# Changing a minibinder against a STAS/SEC14 domain protein

The target was a STAS/SEC14 domain-containing protein from Tamlana, and the sequence used may represent just one domain of it.

Target sequence: MKFEDSSIYKELNPEKLVLPFGEFYLTDKFIVAEIYDGEHVDWSKIELLLTKIESFYKKNTKLAYISHRINDYSVNPQIWSHWENTFDFIVASAIVIYKSTTLMNASIEKVFANKSLKRCRSLEEGINWVNNLKEFA

The binding site was largely helical. It offered the hydrophobic side chains of L103, M104, I108, V111 and F112, interspersed with polar S100, T101, N105 and S107. Q78 lay on another helical segment, while K110 and the strand residue R119 supplied positive charge.

The binder was a miniprotein of 86 residues.

Starting sequence: YDLPLTKEELKQFARSLVTFVRSVPDEELPNAYKQLKKEIKKDFSESEVKSIIQVFKAFFKSFNGPSPKSKEEVIEDLQEAEKKIN

Co-folded model of the target and the binder:
């Protein structure tokens, strides 16, 4: 189920950002990312995303990132470490997983992540985890 | 209990593991491998883990064997394992 079709979407009323590689939903505390089927996520795509969201949030805003993996796509797993080394505003991430192939990819990506990265079985689990993060003072 | 992993799932795992090997610098690969095995055991059921380790036995032995393999040799092992799934 897409985030846009969920009851949580209606409650949050997020800003929607559409990029060539996916759809992103911006809330006060987190971003929900839905990458299109067949994409490959590399650093250039992440830079584009960061550039587009730069003006939406106030300076020093801390966010969580929710990767809602409803489609099959590939990720350069080094993005997690590169992101953490370059930018501090994403303090934790959740990956919402519905199939074993996505789970294997997430297991690999976790090897490169130094900050909190939670593998979740539902969007509700991911959002609940993010809303209870100690990193959000 | 979990459902058995399908042949197509295992083939995709092989491709994902090749990506992993290509993404890690040579000198970091032994430590990254240990962490990957830990994450797989955490994420998958015991029966799934057993199947993954058995299908990719050569890969999971690469860092415990008497002769260290090159990155290229490890990738060849993964690709050979993918072919044998059929």

Every structure and outcome here came from computational prediction, and binding was never measured.

The binder met the site mainly through its first two helices and the loops following them. Each variant was built on the best design so far, called the template, and compared with it. All changes were made in the binder.

## Variant 1

The changes were L to I at position 5, E to I at position 9 and F to Y at position 44. L5, in the opening loop, had grazed the target's S100. E9, in helix 1, had hydrogen-bonded to S100 and leaned against T101, while F44, in the loop after helix 2, had rested on the target's L103 and M104.

The combination was predicted to be strongly deleterious. I5 and I9 both reached the target's M104, and Y44 kept its predecessor's partners while adding a hydrogen bond to the M104 backbone. However, the binder's F13 lost the target's S100 and T101, and its I40 lost M104. The new contacts may have displaced better ones, though no single change could be blamed.

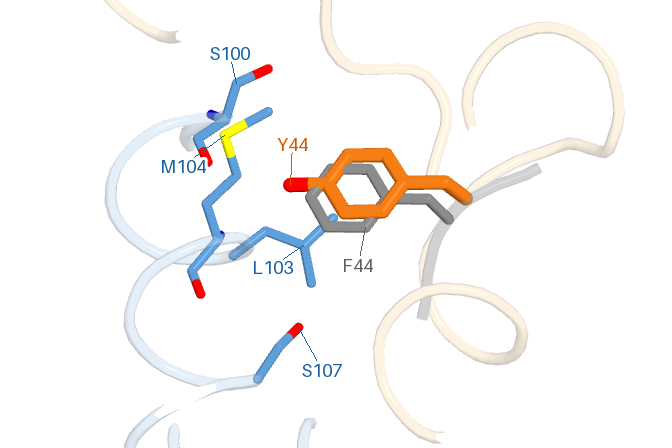
F to Y at position 44 beside target S100, L103, M104 and S107, with the old side chain gray, the new one orange and target residues blue. Each close-up shows one of several predicted models, with close polar atoms joined by dashes; the text goes by what most predictions agree on, which may be fewer bonds.

## Variant 2

This variant combined E to R at position 9, L to M at position 36 and E to R at position 39. E9 had contacted the target's S100 and T101. In helix 2, L36 had nestled against the target's S107, I108 and V111, and E39 had touched S107 and K110 and formed a salt bridge with R119.

Predicted binding was far worse, and the binder could not be placed reliably. Arginine at position 39 would bring positive charge toward the target's K110 and R119, a plausible cause that could not be separated from the other changes.

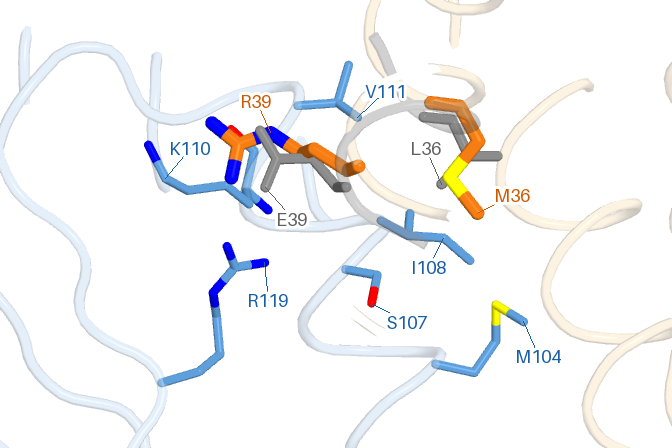
E to R at position 39 and L to M at position 36, overlaid on the template's pose near target S107, I108, K110, V111 and R119.

## Variant 3

Here the changes were L to P at position 5, L to M at position 36 and D to T at position 43. L5 had brushed the target's S100, and L36 had covered S107, I108 and V111. D43, in helix 2, had touched the target's L103, hydrogen-bonded to S107 and paired with the charge of R119.

This set was predicted to be highly deleterious, leaving the binding geometry uncertain. Threonine cannot form a salt bridge, which may have mattered, although the proline or methionine could also have contributed.

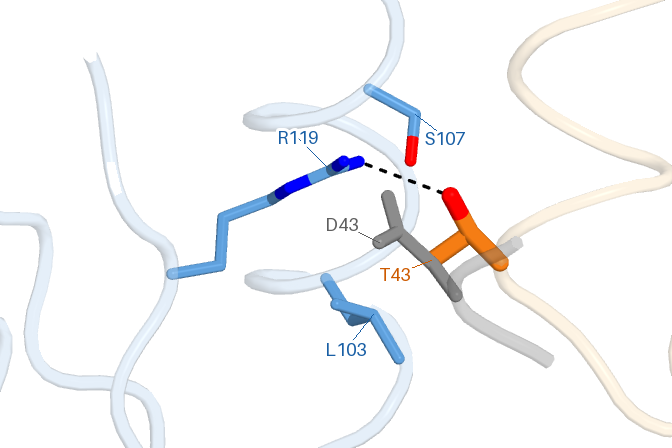
D to T at position 43, shown with target L103, S107 and R119.

## Variant 4

Three side chains became smaller: I to V at position 40, F to S at position 44 and I to V at position 52. I40 in helix 2, F44 in the loop and I52 in helix 3 had all converged on the target's M104, with F44 also covering L103.

The variant was predicted to bind much worse. Both valines still reached M104, but S44 only skimmed it and L103. Helix 1 also lost contacts with the target's S100 and T101. Shrinking the whole cluster probably left the methionine poorly enclosed.

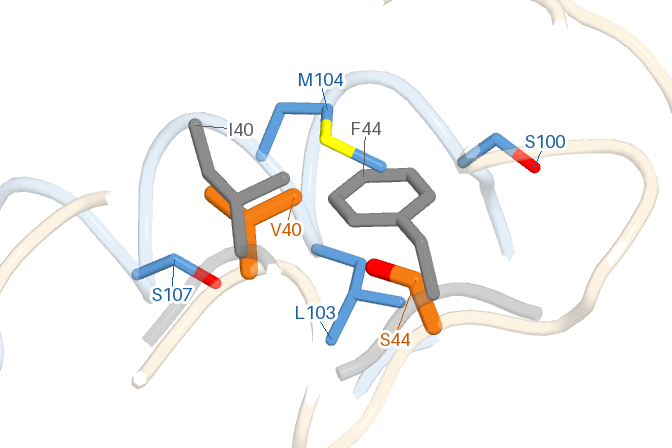
F to S at position 44 and I to V at position 40, with target S100, L103, M104 and S107.

## Variant 5

The only change was F to L at position 44, replacing the ring that had lain against the target's L103 and M104.

A large loss of binding was predicted. L44 retained both partners, yet the binder's E9 and F13 lost the target's S100, and its Q12 lost T101. Hydrophobicity alone was apparently insufficient: the size and flat shape of phenylalanine may have helped seat the rest of the binder.

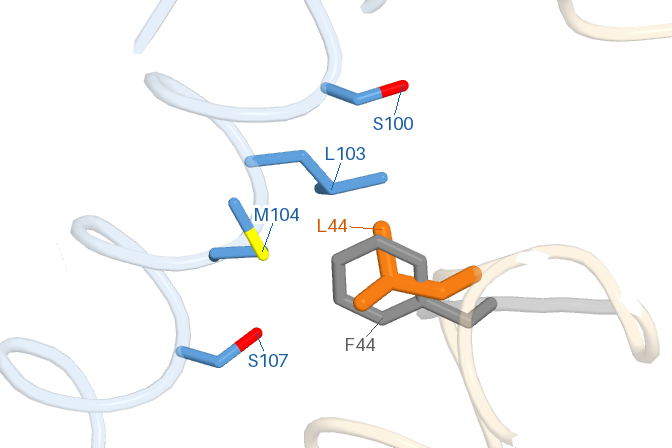
F to L at position 44, among target S100, L103, M104 and S107.

## Variant 6

This variant carried F to E at position 44, the binder's aromatic contact with target L103 and M104.

Glutamate was predicted to be strongly deleterious. It made no lasting contact with the target, and the same helix 1 contacts disappeared. The binder's E46 gained a salt bridge to target R121 and its E48 a hydrogen bond to S100, suggesting a shifted pose. A charged group is costly to bury, so it was probably a poor match for this greasy patch.

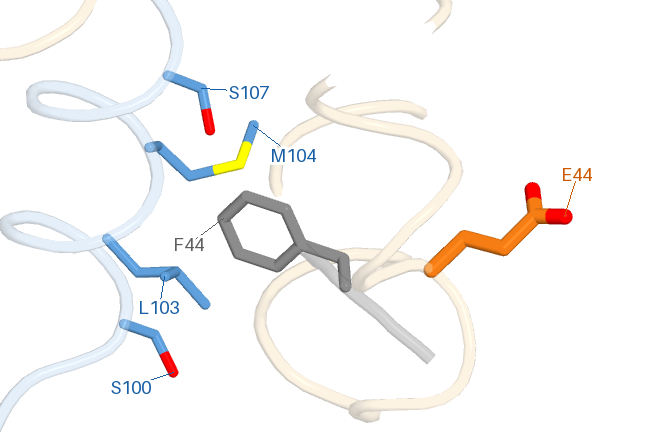
F to E at position 44, with target S100, L103, M104 and S107.

## Variant 7

The changes were L to E at position 5, F to L at position 13 and F to M at position 20. L5 had been marginally in touch with the target's S100. Along helix 1, F13 had spanned the target's S100, T101 and M104, and F20 had met I108 and V111.

The prediction was for much poorer binding, with no dependable placement of the binder. Removing both rings may have stripped helix 1 of too much packing surface, but the individual effects were unresolved.

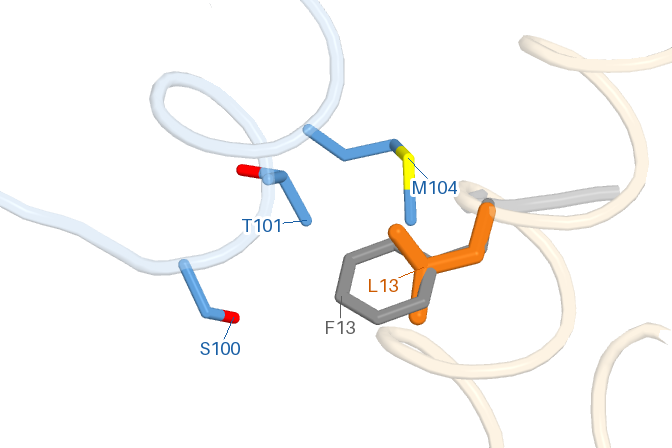
F to L at position 13, superimposed on the template's pose beside target S100, T101 and M104.

## Variant 8

Next came I to W at position 40, where the isoleucine of helix 2 had pressed against the target's M104.

This change was predicted to be severely deleterious. Despite its size, W40 made only glancing contact with the target's M104 and S107, and the binder's E9 lost its hydrogen bond to S100. The bulky indole probably did not fit the space that isoleucine had filled.

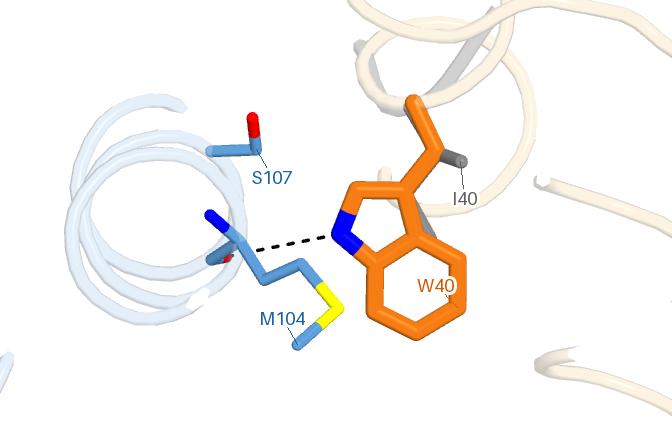
I to W at position 40, next to target M104 and S107.

## Variant 9

The change was P to L at position 25, in the loop after helix 1. The proline had lightly touched the target's Q78.

Leucine was predicted to be beneficial, and this variant became the template. L25 had no persistent contact with the target, so the contacts did not explain the gain.

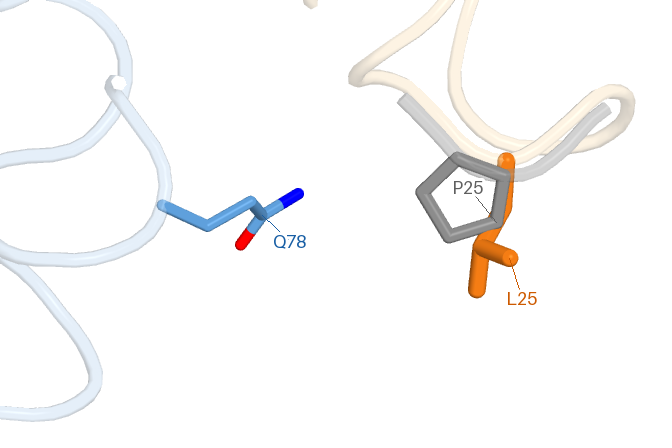
P to L at position 25, shown with target Q78.

## Variant 10

This variant had E to T at position 39 alone. The glutamate had lain against the target's S107 and K110 and made a salt bridge to R119.

It was predicted to bind far worse, and no trustworthy pose emerged. Threonine is short, uncharged and less suited to a helix. Together with variant 2, this suggested that a long acidic side chain fitted this basic part of the target.

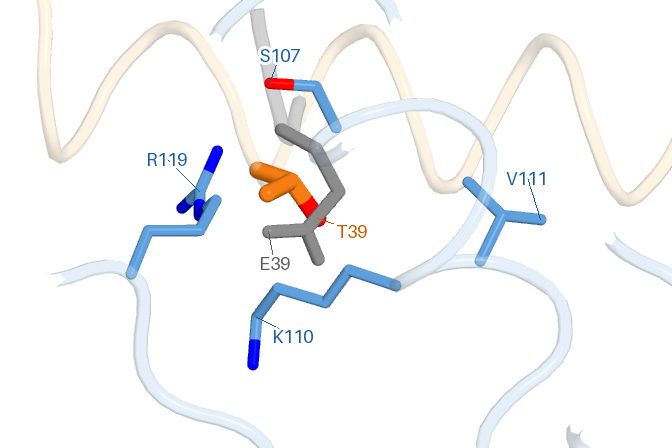
E to T at position 39, with target S107, K110, V111 and R119.

## Variant 11

The changes were P to N at position 4, E to D at position 9 and E to T at position 39. P4, in the opening loop, had made no regular target contact. E9 had engaged the target's S100 and T101, and E39 its S107, K110 and R119.

Together they were predicted to be strongly deleterious. N4 gained a backbone-mediated hydrogen bond with the target's S100, D9 only brushed S100 and T101, and T39 kept just S107. Given variant 10, the threonine was probably enough to account for the loss.

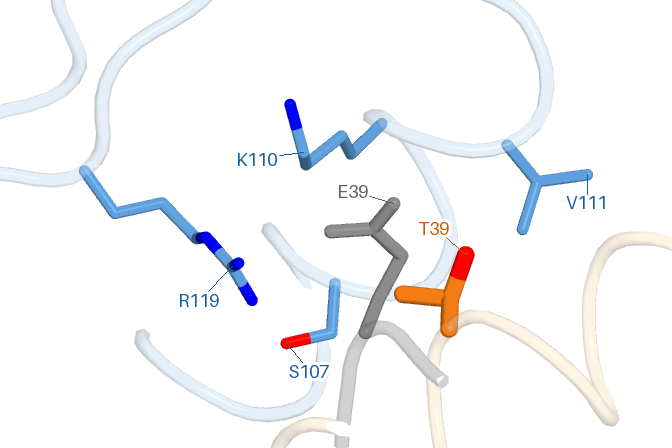
E to T at position 39 in variant 11, beside target S107, K110, V111 and R119.

## Variant 12

The change was S to P at position 23, at the end of helix 1. The serine had touched the target's F112 and formed a hydrogen bond with Q78 involving the backbone.

Binding was predicted to be much worse, and the binder's placement became uncertain. Proline lacks an amide hydrogen and restricts the backbone, so it may have distorted the helix end that met those residues.

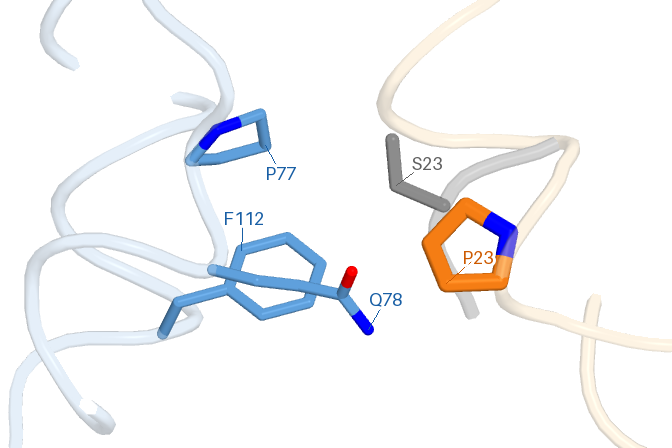
S to P at position 23, near target P77, Q78 and F112.

## Variant 13

F to L at position 13 was now made by itself. The ring had contacted the target's S100, T101 and M104.

The change was predicted to be highly deleterious. L13 reached only M104, and the hydrogen bond from the binder's E9 to target S100 vanished. Leucine seemed too small to span the patch, which could also explain variant 7.

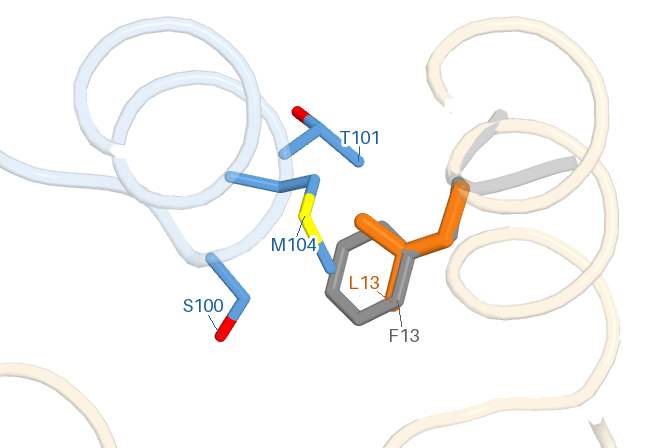
F to L at position 13, with target S100, T101 and M104.

## Variant 14

This variant combined E to D at position 9, L to P at position 25 and E to Q at position 73. E9 had hydrogen-bonded to the target's S100 and touched T101. Neither L25 nor E73, in helix 4, had been in consistent contact with the target.

The variant was predicted to bind better and became the template, undoing the change from variant 9. D9 kept T101 without the S100 hydrogen bond, so that bond was apparently dispensable. P25 and Q73 made no stable target contacts, but the binder's Y1 settled against the target's I97 and L103. That added hydrophobic contact may have helped, although no one change could be credited.

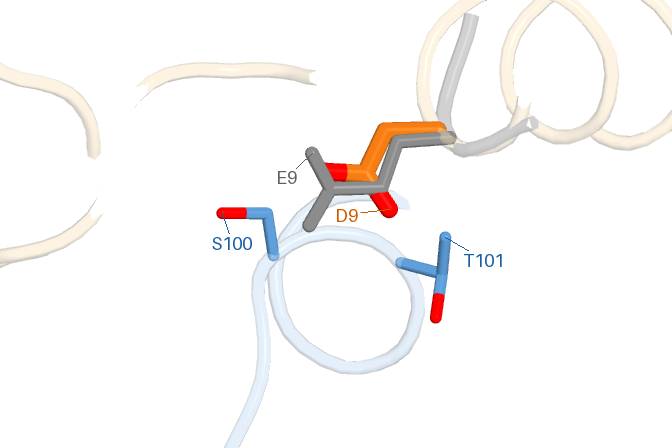
E to D at position 9, beside target S100 and T101.

## Variant 15

The change was Y to M at position 1, where the terminal tyrosine had rested on the target's I97 and L103.

It was predicted to be neutral, and the template was retained. M1 held no steady contact with the target, which cast doubt on the tyrosine's contacts as the source of the previous gain.

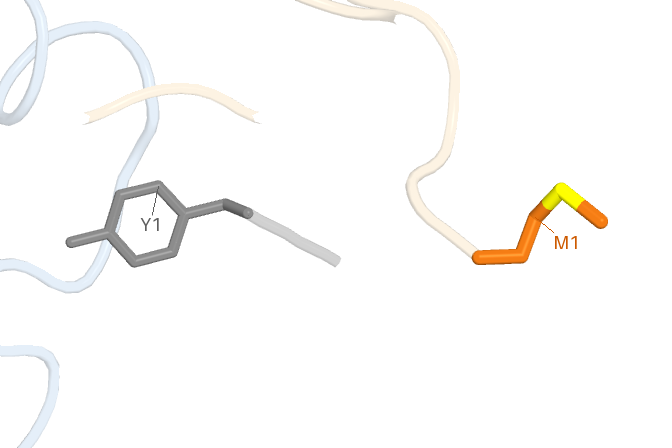
Y to M at position 1, with the template laid onto the new pose and no target residue near enough to draw.

## Variant 16

The changes were L to S at position 5, V to M at position 24 and D to F at position 43. L5 had grazed the target's S100, and V24, just after helix 1, had touched F112. D43 had lain against the target's L103 and R119, with a hydrogen bond to S107 and a salt bridge to R119.

This variant was predicted to bind worse. S5 gained a hydrogen bond to S100, and M24 kept F112. F43 still touched L103 and R119 but made neither polar interaction, and the binder's S23 lost a contact with target P77. As in variant 3, losing the aspartate was a plausible cause, though never tested alone.

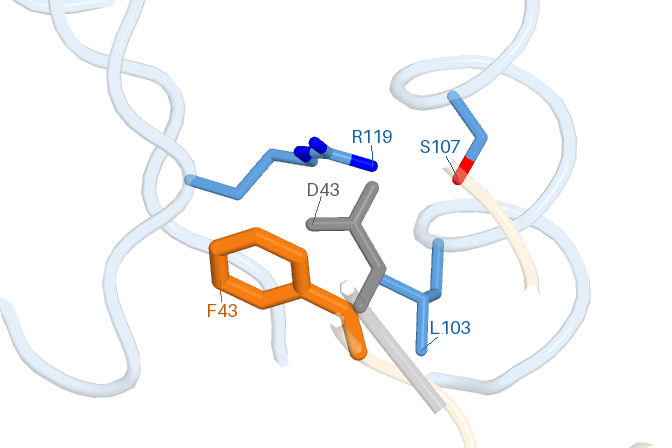
D to F at position 43, with target L103, S107 and R119.

## The resulting design

Variant 14 was the best overall, with a confidently modelled interface and better predicted binding than the starting design. It differed from the start only by E to D at position 9 and E to Q at position 73.

Final sequence: YDLPLTKEDLKQFARSLVTFVRSVPDEELPNAYKQLKKEIKKDFSESEVKSIIQVFKAFFKSFNGPSPKSKEQVIEDLQEAEKKIN

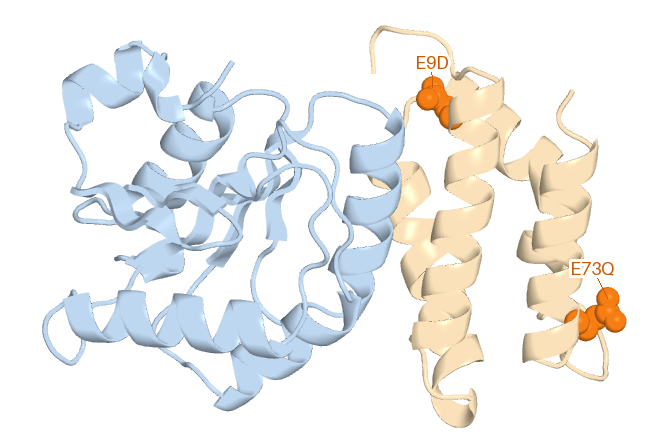
The final complex, with the target pale blue, the binder pale orange and the side chains changed from the start as orange spheres.

## What this target wanted from a binder

The predictions favored a closely fitted hydrophobic cluster around the target's M104. The binder needed phenylalanine at positions 13 and 44, where even leucine was predicted to be very costly, and isoleucine was much preferred to tryptophan at position 40. Its F20 and L36 covered the target's I108 and V111, and its I52 met M104, but these were only changed in combinations.

Facing the target's K110 and R119, the predictions favored glutamate at binder position 39 and, less certainly, aspartate at 43. Serine suited position 23, beside the target's Q78 and F112. Binder positions 1, 9 and 25 allowed some variation, with aspartate acceptable at 9.

The changes to avoid were shrinking or overfilling the hydrophobic cluster, placing charge within it, removing the acids near the target's R119 and putting proline at the end of helix 1. New hydrogen bonds at the edges did not rescue the predicted binding of variants that disturbed these central contacts.